Interviewer: The target is HipA N-terminal subdomain 1 domain-containing protein, from Vibrio: MSKLQQLDVFIGTNTKLGRLILPIGTETEFSFIYEDEWKHTGFPISPHIPFDDQASPRSIENYLRKLLPEGEAFEEMIQNTTISKNNTFGLIRKLGAETSGELSCKGKR

The starting nanobody, numbered sequentially along its chain, is: QVQLQESGGGLVQPGGSLRLSCAASGSTFGIFIMGWYRQDPGKGRELVALIFEDGNTKYAGSVKGRFTISRDNAKNTVYLEMSSLKPEDTAVYYCNAQRIGFRGGAGEFWGQGTQVTVSS

Structure prediction before any mutation:
Amino acid sequence: MSKLQQLDVFIGTNTKLGRLILPIGTETEFSFIYEDEWKHTGFPISPHIPFDDQASPRSIENYLRKLLPEGEAFEEMIQNTTISKNNTFGLIRKLGAETSGELSCKGKR
Amino acid sequence: QVQLQESGGGLVQPGGSLRLSCAASGSTFGIFIMGWYRQDPGKGRELVALIFEDGNTKYAGSVKGRFTISRDNAKNTVYLEMSSLKPEDTAVYYCNAQRIGFRGGAGEFWGQGTQVTVSS
Repeated sequence: MSKLQQLDVFIGTNTKLGRLILPIGTETEFSFIYEDEWKHTGFPISPHIPFDDQASPRSIENYLRKLLPEGEAFEEMIQNTTISKNNTFGLIRKLGAETSGELSCKGKR
Repeated sequence: QVQLQESGGGLVQPGGSLRLSCAASGSTFGIFIMGWYRQDPGKGRELVALIFEDGNTKYAGSVKGRFTISRDNAKNTVYLEMSSLKPEDTAVYYCNAQRIGFRGGAGEFWGQGTQVTVSS
């Protein structure tokens, strides 16, 4: 019933700041929820995603798309994948799993 | 995989000004949240200023109105312009780069620090 895709969001080496949430069956209905501790000790990751946890799906998606590589780097990222270039959540999940210099630590399937 | 090098520190009189620079090398600079922190001996590092990839900024209350952080993504460089300096601003100033990560890919890098001394 309440099926969700979720990614934990970190800053620095080990600080969880929040969660990115996308309901199953949608591609654009993003939510971003900050960790309560981060609201007390940290800062919003963008002025368009404030600590009130009410950022619009579009504001969240715009932020996420700014994190993706551009141009040839983006084309290389998607070259041998089945992920649509319009699937922002899937691309962000792939980017998080395949960090430069950290790919071997995640392993593979 | 980012190396950060600060410069611009020194000795200055109260009321004076300094400009710190932080040159970054290595990975892509533009996706990092850049910042300046400072530290007295035996204490933890405290946040001074942050600048986000889109140019938005955040300052500690103790430096608002006196310090300005800026970034030049073309030069991979972050600046801290400090004015109306007080003895309380005396510290080692560190450049910091932080990357947001999803499942992984978060990172944090520090420079070696530059000393700022405000003394009459």

Designer: All structures and outcomes here are predictions, with no binder made or tested.

Interviewer: What does R99K+F102Y do in CDR3?

Designer: It ranks lower than the starting design, which remains our template, the best so far. The binder's Arg99 only grazes the target, while its Phe102 sits among target Leu7, Val9, Leu20, Leu64, Leu67 and Ile92. The variant has no reliable predicted pose. A hydroxyl may be unwelcome in such greasy surroundings, but either change could be responsible.

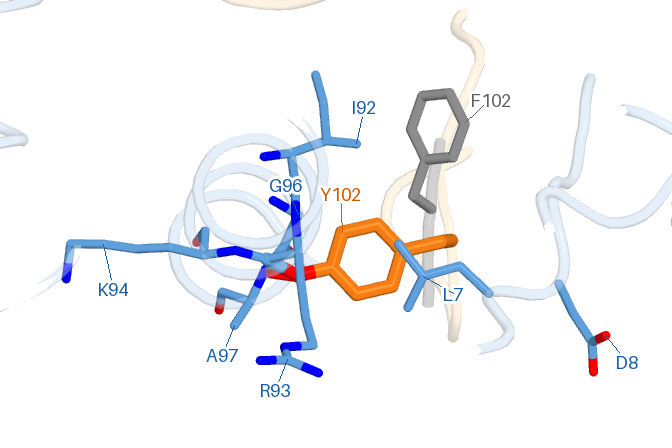
F102Y near target Leu7, Ile92 and Arg93, with the old side chain gray, the new one orange and the target's residues blue. Here and below, any dashes link polar atoms that lie close in one sampled model; the description keeps to bonds found in a majority of the models.

Interviewer: And G107H, also in CDR3?

Designer: That ranks far higher and becomes the template. The glycine makes a backbone hydrogen bond with target Gly12. Histidine keeps it and lays its ring against target Phe10 and Ile11, probably covering hydrophobic surface that glycine cannot reach.

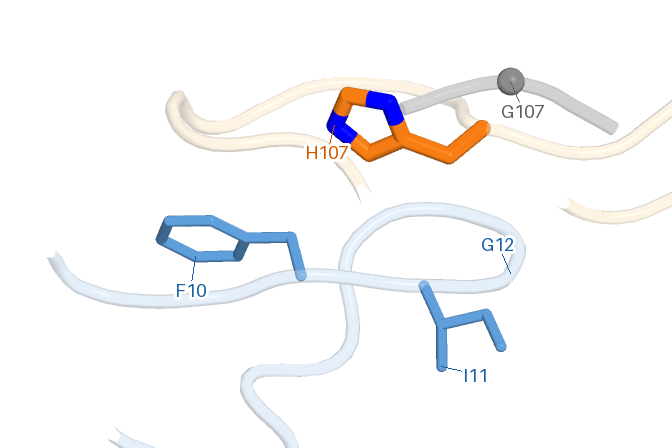
G107H with target Phe10, Ile11 and Gly12.

Interviewer: What about G104R in the same loop?

Designer: It ranks higher, so it is carried forward. Glycine hardly reaches target Phe10 and Asn14, whereas arginine rests against both. Its long side chain and flat charged tip can suit an aromatic ring beside a polar residue. Binder Ile31 also gains contact with target Leu67.

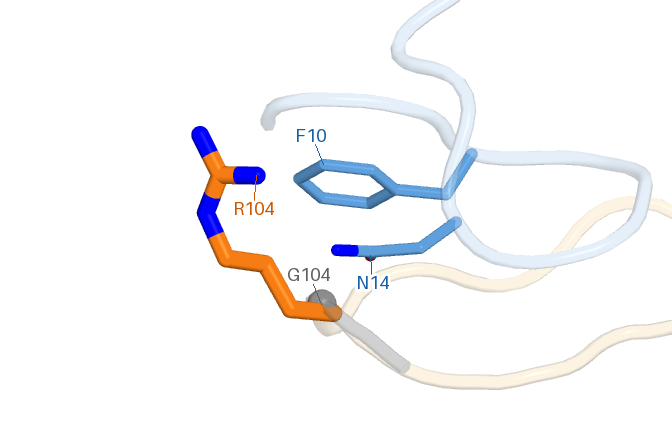
G104R with target Phe10 and Asn14.

Interviewer: How does F52A fare in CDR2?

Designer: It ranks about level, and the template stays. The phenylalanine spans target Phe43, Ile45, Ser46 and Pro47, while alanine keeps only Phe43. Binder Asn56 and Lys58 now meet that same target ring, which may compensate for the loss.

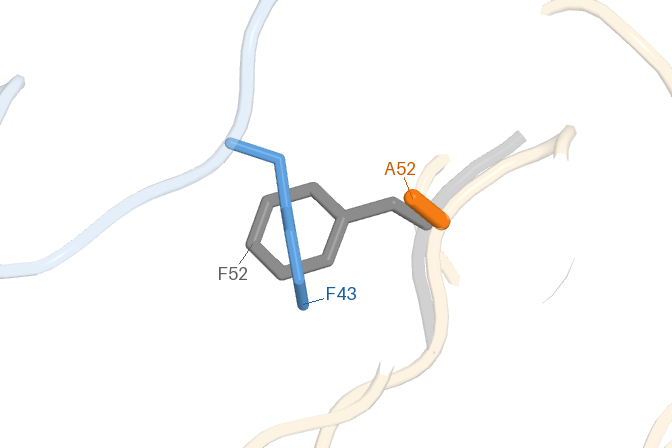
F52A beside target Phe43, with the old binder laid onto the new pose.

Interviewer: What happens with R99N in CDR3?

Designer: The variant ranks far lower and is dropped. Both side chains only brush target Phe10 and Ile11, so direct contacts explain little. The pose shifts, however: binder Glu53 loses its salt bridge to target Lys66, and binder Ile31 leaves target Leu67. Arginine may help hold the loop in shape.

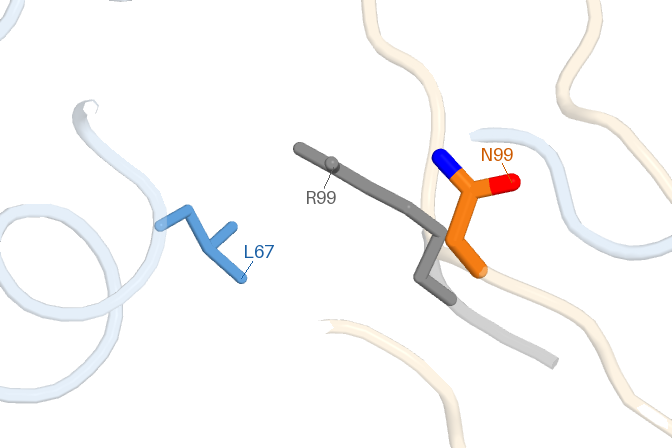
R99N with target Leu67.

Interviewer: And H107N?

Designer: This ranks far lower, so histidine stays. Asparagine keeps the backbone bond to target Gly12 and contact with Ile11, but loses Phe10. Hydrogen bonds from binder Gly105 to target Asn14 and from binder Glu108 to target Thr13 also disappear. Since glycine also trails histidine, the ring seems to matter.

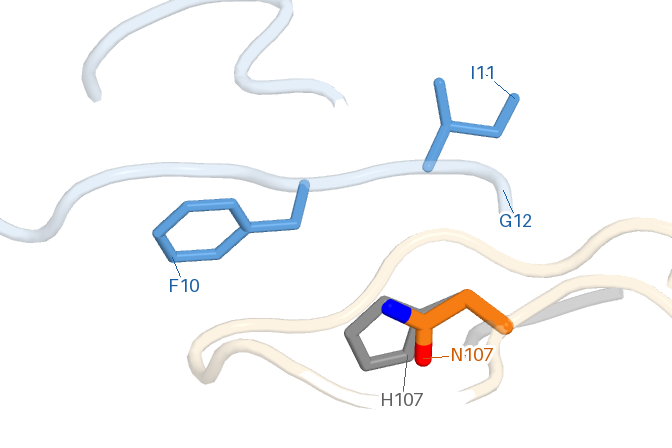
H107N with target Phe10, Ile11 and Gly12.

Interviewer: What does A106P do next door?

Designer: The ranking is essentially unchanged, and we keep alanine. Its backbone hydrogen-bonds with target Thr13, whereas proline, which has no amide hydrogen, just skims target Gly12 and Thr13. Perhaps a stiffer loop offsets the missing bond.

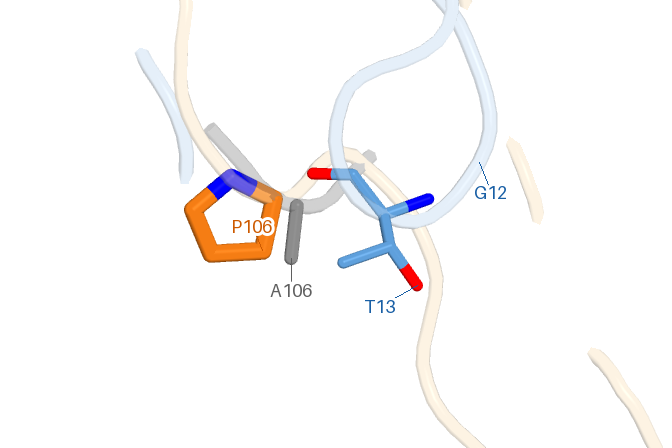
A106P with target Gly12 and Thr13.

Interviewer: How about L50F in CDR2?

Designer: It ranks lower and is set aside. Both side chains touch target Phe43, but binder Phe52 now loses that ring, binder Ile33 loses target Ile45, and the salt bridge to target Lys66 breaks. The extra bulk may displace its neighbors.

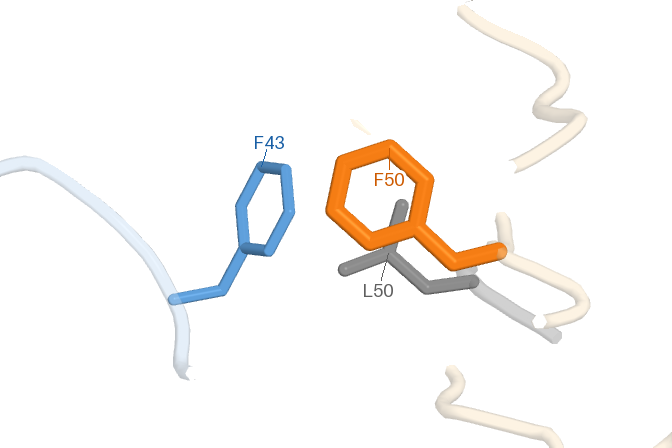
L50F with target Phe43.

Interviewer: And L50A?

Designer: Alanine ranks lower too, leaving leucine in place. It has no lasting contact with target Phe43, binder Ile33 and Phe52 both leave target Ile45, and the same salt bridge goes. Leucine appears to be the size that fits.

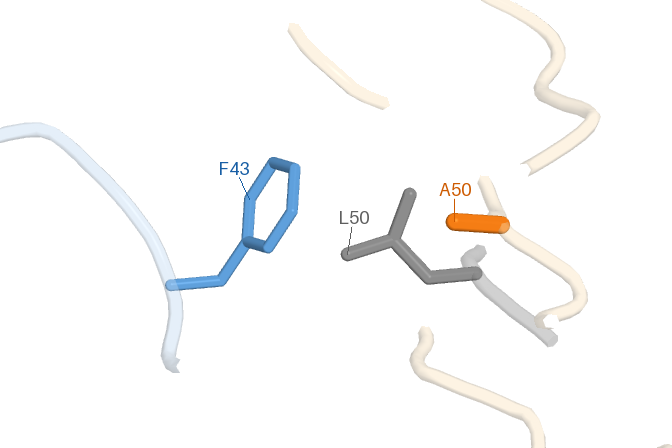
L50A with target Phe43.

Interviewer: What comes of D54L+I100V, in CDR2 and CDR3?

Designer: Together they rank higher and give us a new template. Position 54 trades a hydrogen bond to target His48 for nonpolar contact with Pro47. Valine touches target Val9, Ile45, Tyr63 and Leu67, as isoleucine does. Binder Lys58 also gains a bond to the backbone of target Gly42. The clearer contact change is at 54, but the credit cannot be divided.

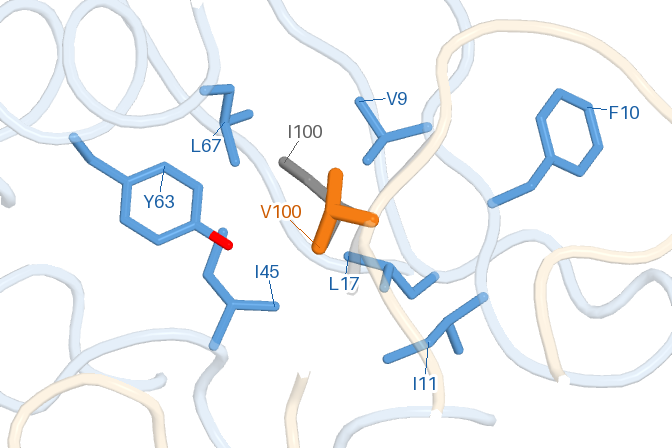
I100V with target Val9, Ile45, Tyr63 and Leu67.

Interviewer: What about I33M+L54Y, in CDR1 and CDR2?

Designer: The pair ranks lower and is not kept. Binder Ile33 rests on target Phe43, but methionine merely grazes target Ile11. Tyrosine gives up target Pro47 for a hydrogen bond to Lys66. Lost hydrophobic packing is a plausible cause, though neither change is isolated.

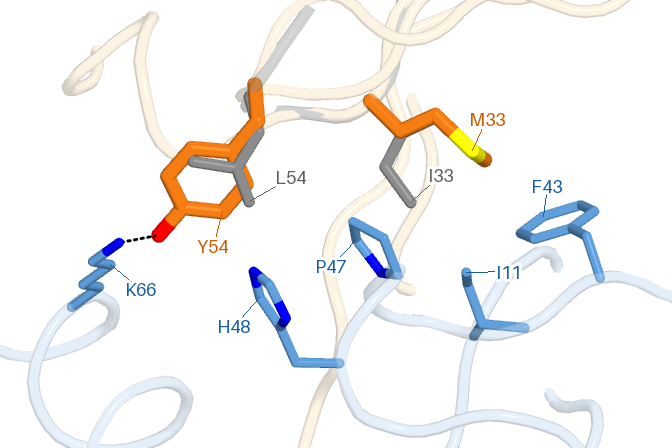
L54Y and I33M with target Ile11, Phe43, Pro47 and Lys66.

Interviewer: How does F29R+F52S+L54Y+E108D fare, across all three loops?

Designer: It ranks higher, and all four enter the template. Binder Phe29 has no steady contact, whereas arginine lies along target Leu67, Leu68 and Pro69 and hydrogen-bonds to the Leu67 backbone. Ser52 still touches target Phe43, and Tyr54 now covers target Ile45, Ser46 and Pro47, possibly using room the smaller serine leaves. Asp108 keeps one hydrogen bond to target Thr13 but loses the one to its backbone. Binder Phe32 also settles against target Ile11, Phe43 and Pro44. No single change can claim the gain, but tyrosine at 54 is evidently acceptable in this setting.

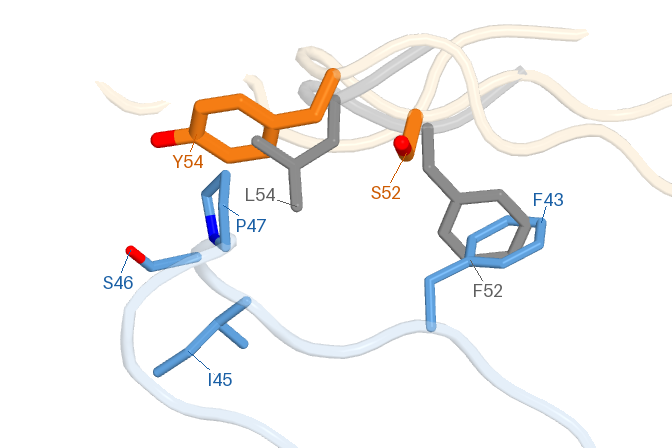
L54Y and F52S with target Phe43, Ile45, Ser46 and Pro47, with the old binder laid onto the new pose.

Interviewer: And F32Y+S52Y+R99F+G101D?

Designer: That combination ranks far lower, so the template stands. Binder Tyr32 replaces packing against target Phe43 and Pro44 with hydrogen bonds to their backbones. Tyr52 still touches target Phe43, Phe99 stays marginal, and Asp101 keeps glycine's backbone bond with target Phe10. Binder Arg29 gains a salt bridge to target Glu70 but loses its packing against Leu67 and Pro69. The new polar contacts may not repay the lost packing, and removing Arg99 could hurt again, but the causes are entangled.

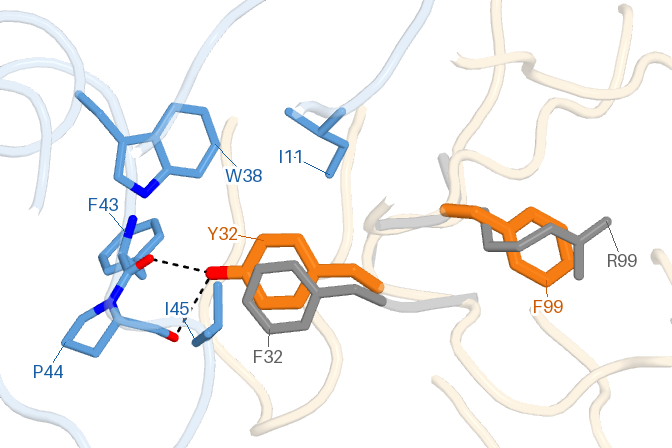
F32Y and R99F with target Ile11, Phe43, Pro44 and Ile45.

Interviewer: What does F32I+Q98S do, in CDR1 and CDR3?

Designer: It ranks lower, and neither change is kept. Isoleucine retains target Ile11 and Ile45 but misses Phe43 and Pro44, while serine retains target Ile11 and loses Gly12. Both side chains are smaller and presumably leave gaps, though I cannot say which matters more.

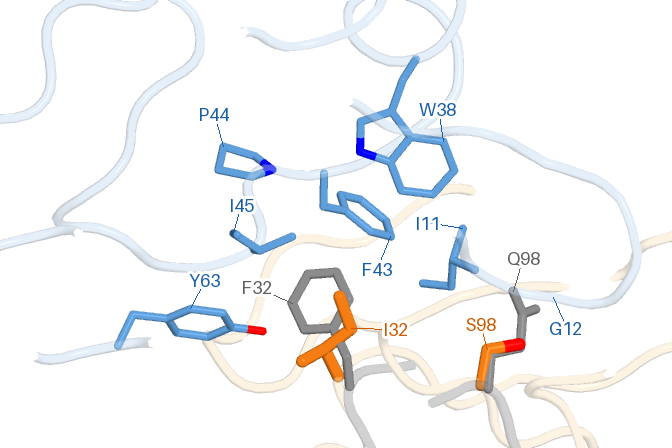
F32I and Q98S with target Ile11, Gly12, Phe43, Pro44 and Ile45.

Interviewer: How about V100F in CDR3?

Designer: Phenylalanine ranks lower, so valine remains. In this template valine makes only light contact, and the ring sits firmly against target Val9, Ile11, Leu17 and Ile45. Yet binder Arg29 loses packing with target Leu67, binder Phe32 with Pro44, and binder Phe102 with Leu64. The ring may wedge other contacts apart.

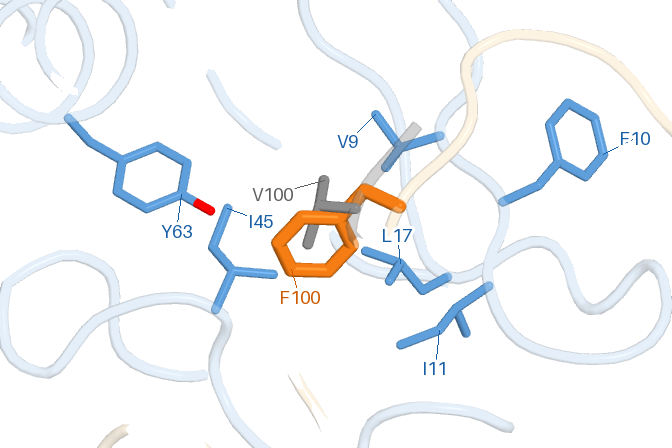
V100F with target Val9, Ile11, Leu17 and Ile45.

Interviewer: And A106S?

Designer: It ranks much the same, and alanine stays. Both residues only skim target Gly12, Thr13 and Asn14, and the hydroxyl finds no partner on the target.

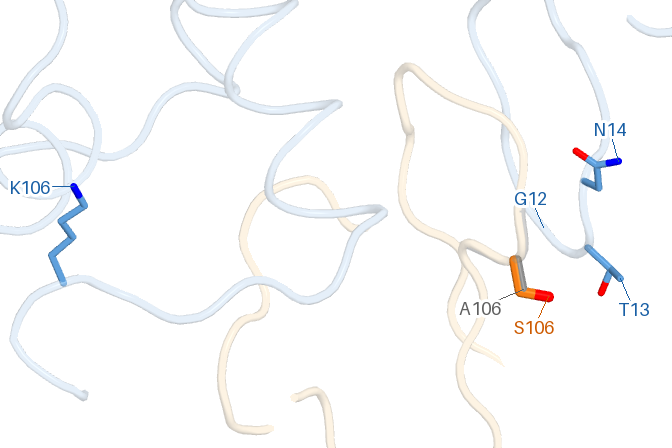
A106S with target Gly12, Thr13 and Asn14.

Interviewer: What happens with R29F+R104G+H107G+D108E?

Designer: Restoring those starting residues ranks far lower, and the template holds. Position 29 loses its hold on target Leu67 through Pro69, positions 104 and 107 both leave target Phe10, and the backbone bond to target Gly12 goes. Glu108 still bonds to target Thr13. The pose shifts, taking binder Phe32 off target Ile11, Phe43 and Pro44. This fits the earlier gains at 104 and 107, without separating the four changes.

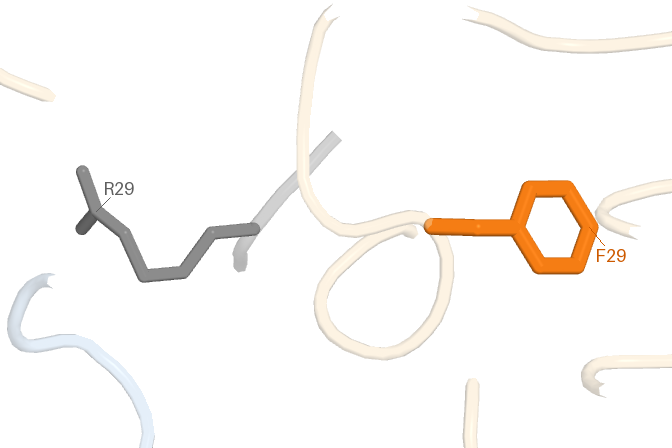
R29F, with the old binder laid onto the new pose and no target residue close enough to be drawn.

Interviewer: Which design is best overall?

Designer: The current template, carrying F29R+F52S+D54Y+I100V+G104R+G107H+E108D. It ranks far higher than the start, and its predicted interface is confident.

Its sequence is: QVQLQESGGGLVQPGGSLRLSCAASGSTRGIFIMGWYRQDPGKGRELVALISEYGNTKYAGSVKGRFTISRDNAKNTVYLEMSSLKPEDTAVYYCNAQRVGFRRGAHDFWGQGTQVTVSS

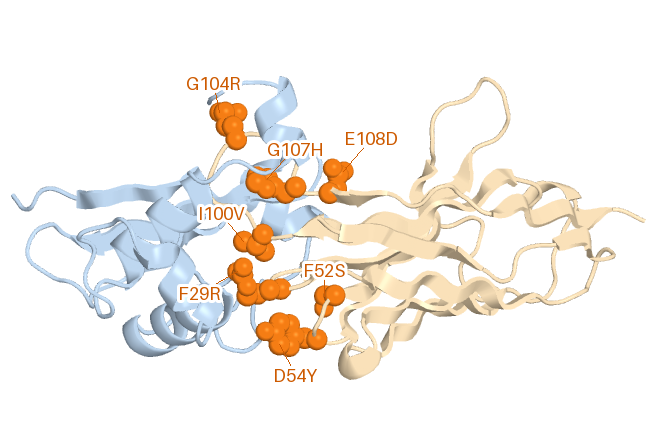
The whole final complex, with the target pale blue, the binder pale orange and side chains that differ from the start as orange spheres.

Interviewer: What does this target want from a binder?

Designer: The predictions favor a CDR3 that runs along target Phe10 through Asn14, with backbone hydrogen bonds from binder Gly101, Gly105 and His107. The clearest single gains come from covering target Phe10, with a histidine ring at 107 and a long arginine at 104. The best design also keeps binder Phe102 among target Val9, Leu64, Leu67 and Ile92.

Around target Phe43 through Pro47, they favor well-fitted packing, with a medium-sized leucine at binder position 50. Binder Phe32, Ile33 and Tyr54 belong to that patch, and Arg29 reaches target Leu67, though evidence for these comes only from combined changes. Binder position 52 can be small, and 106 tolerates alanine, proline or serine.

The predictions argue against enlarging or shrinking Leu50, putting a bulky ring at 100 and removing the ring at 107. They also favor keeping Arg99: it hardly touches the target, yet every variant that replaces it ranks lower.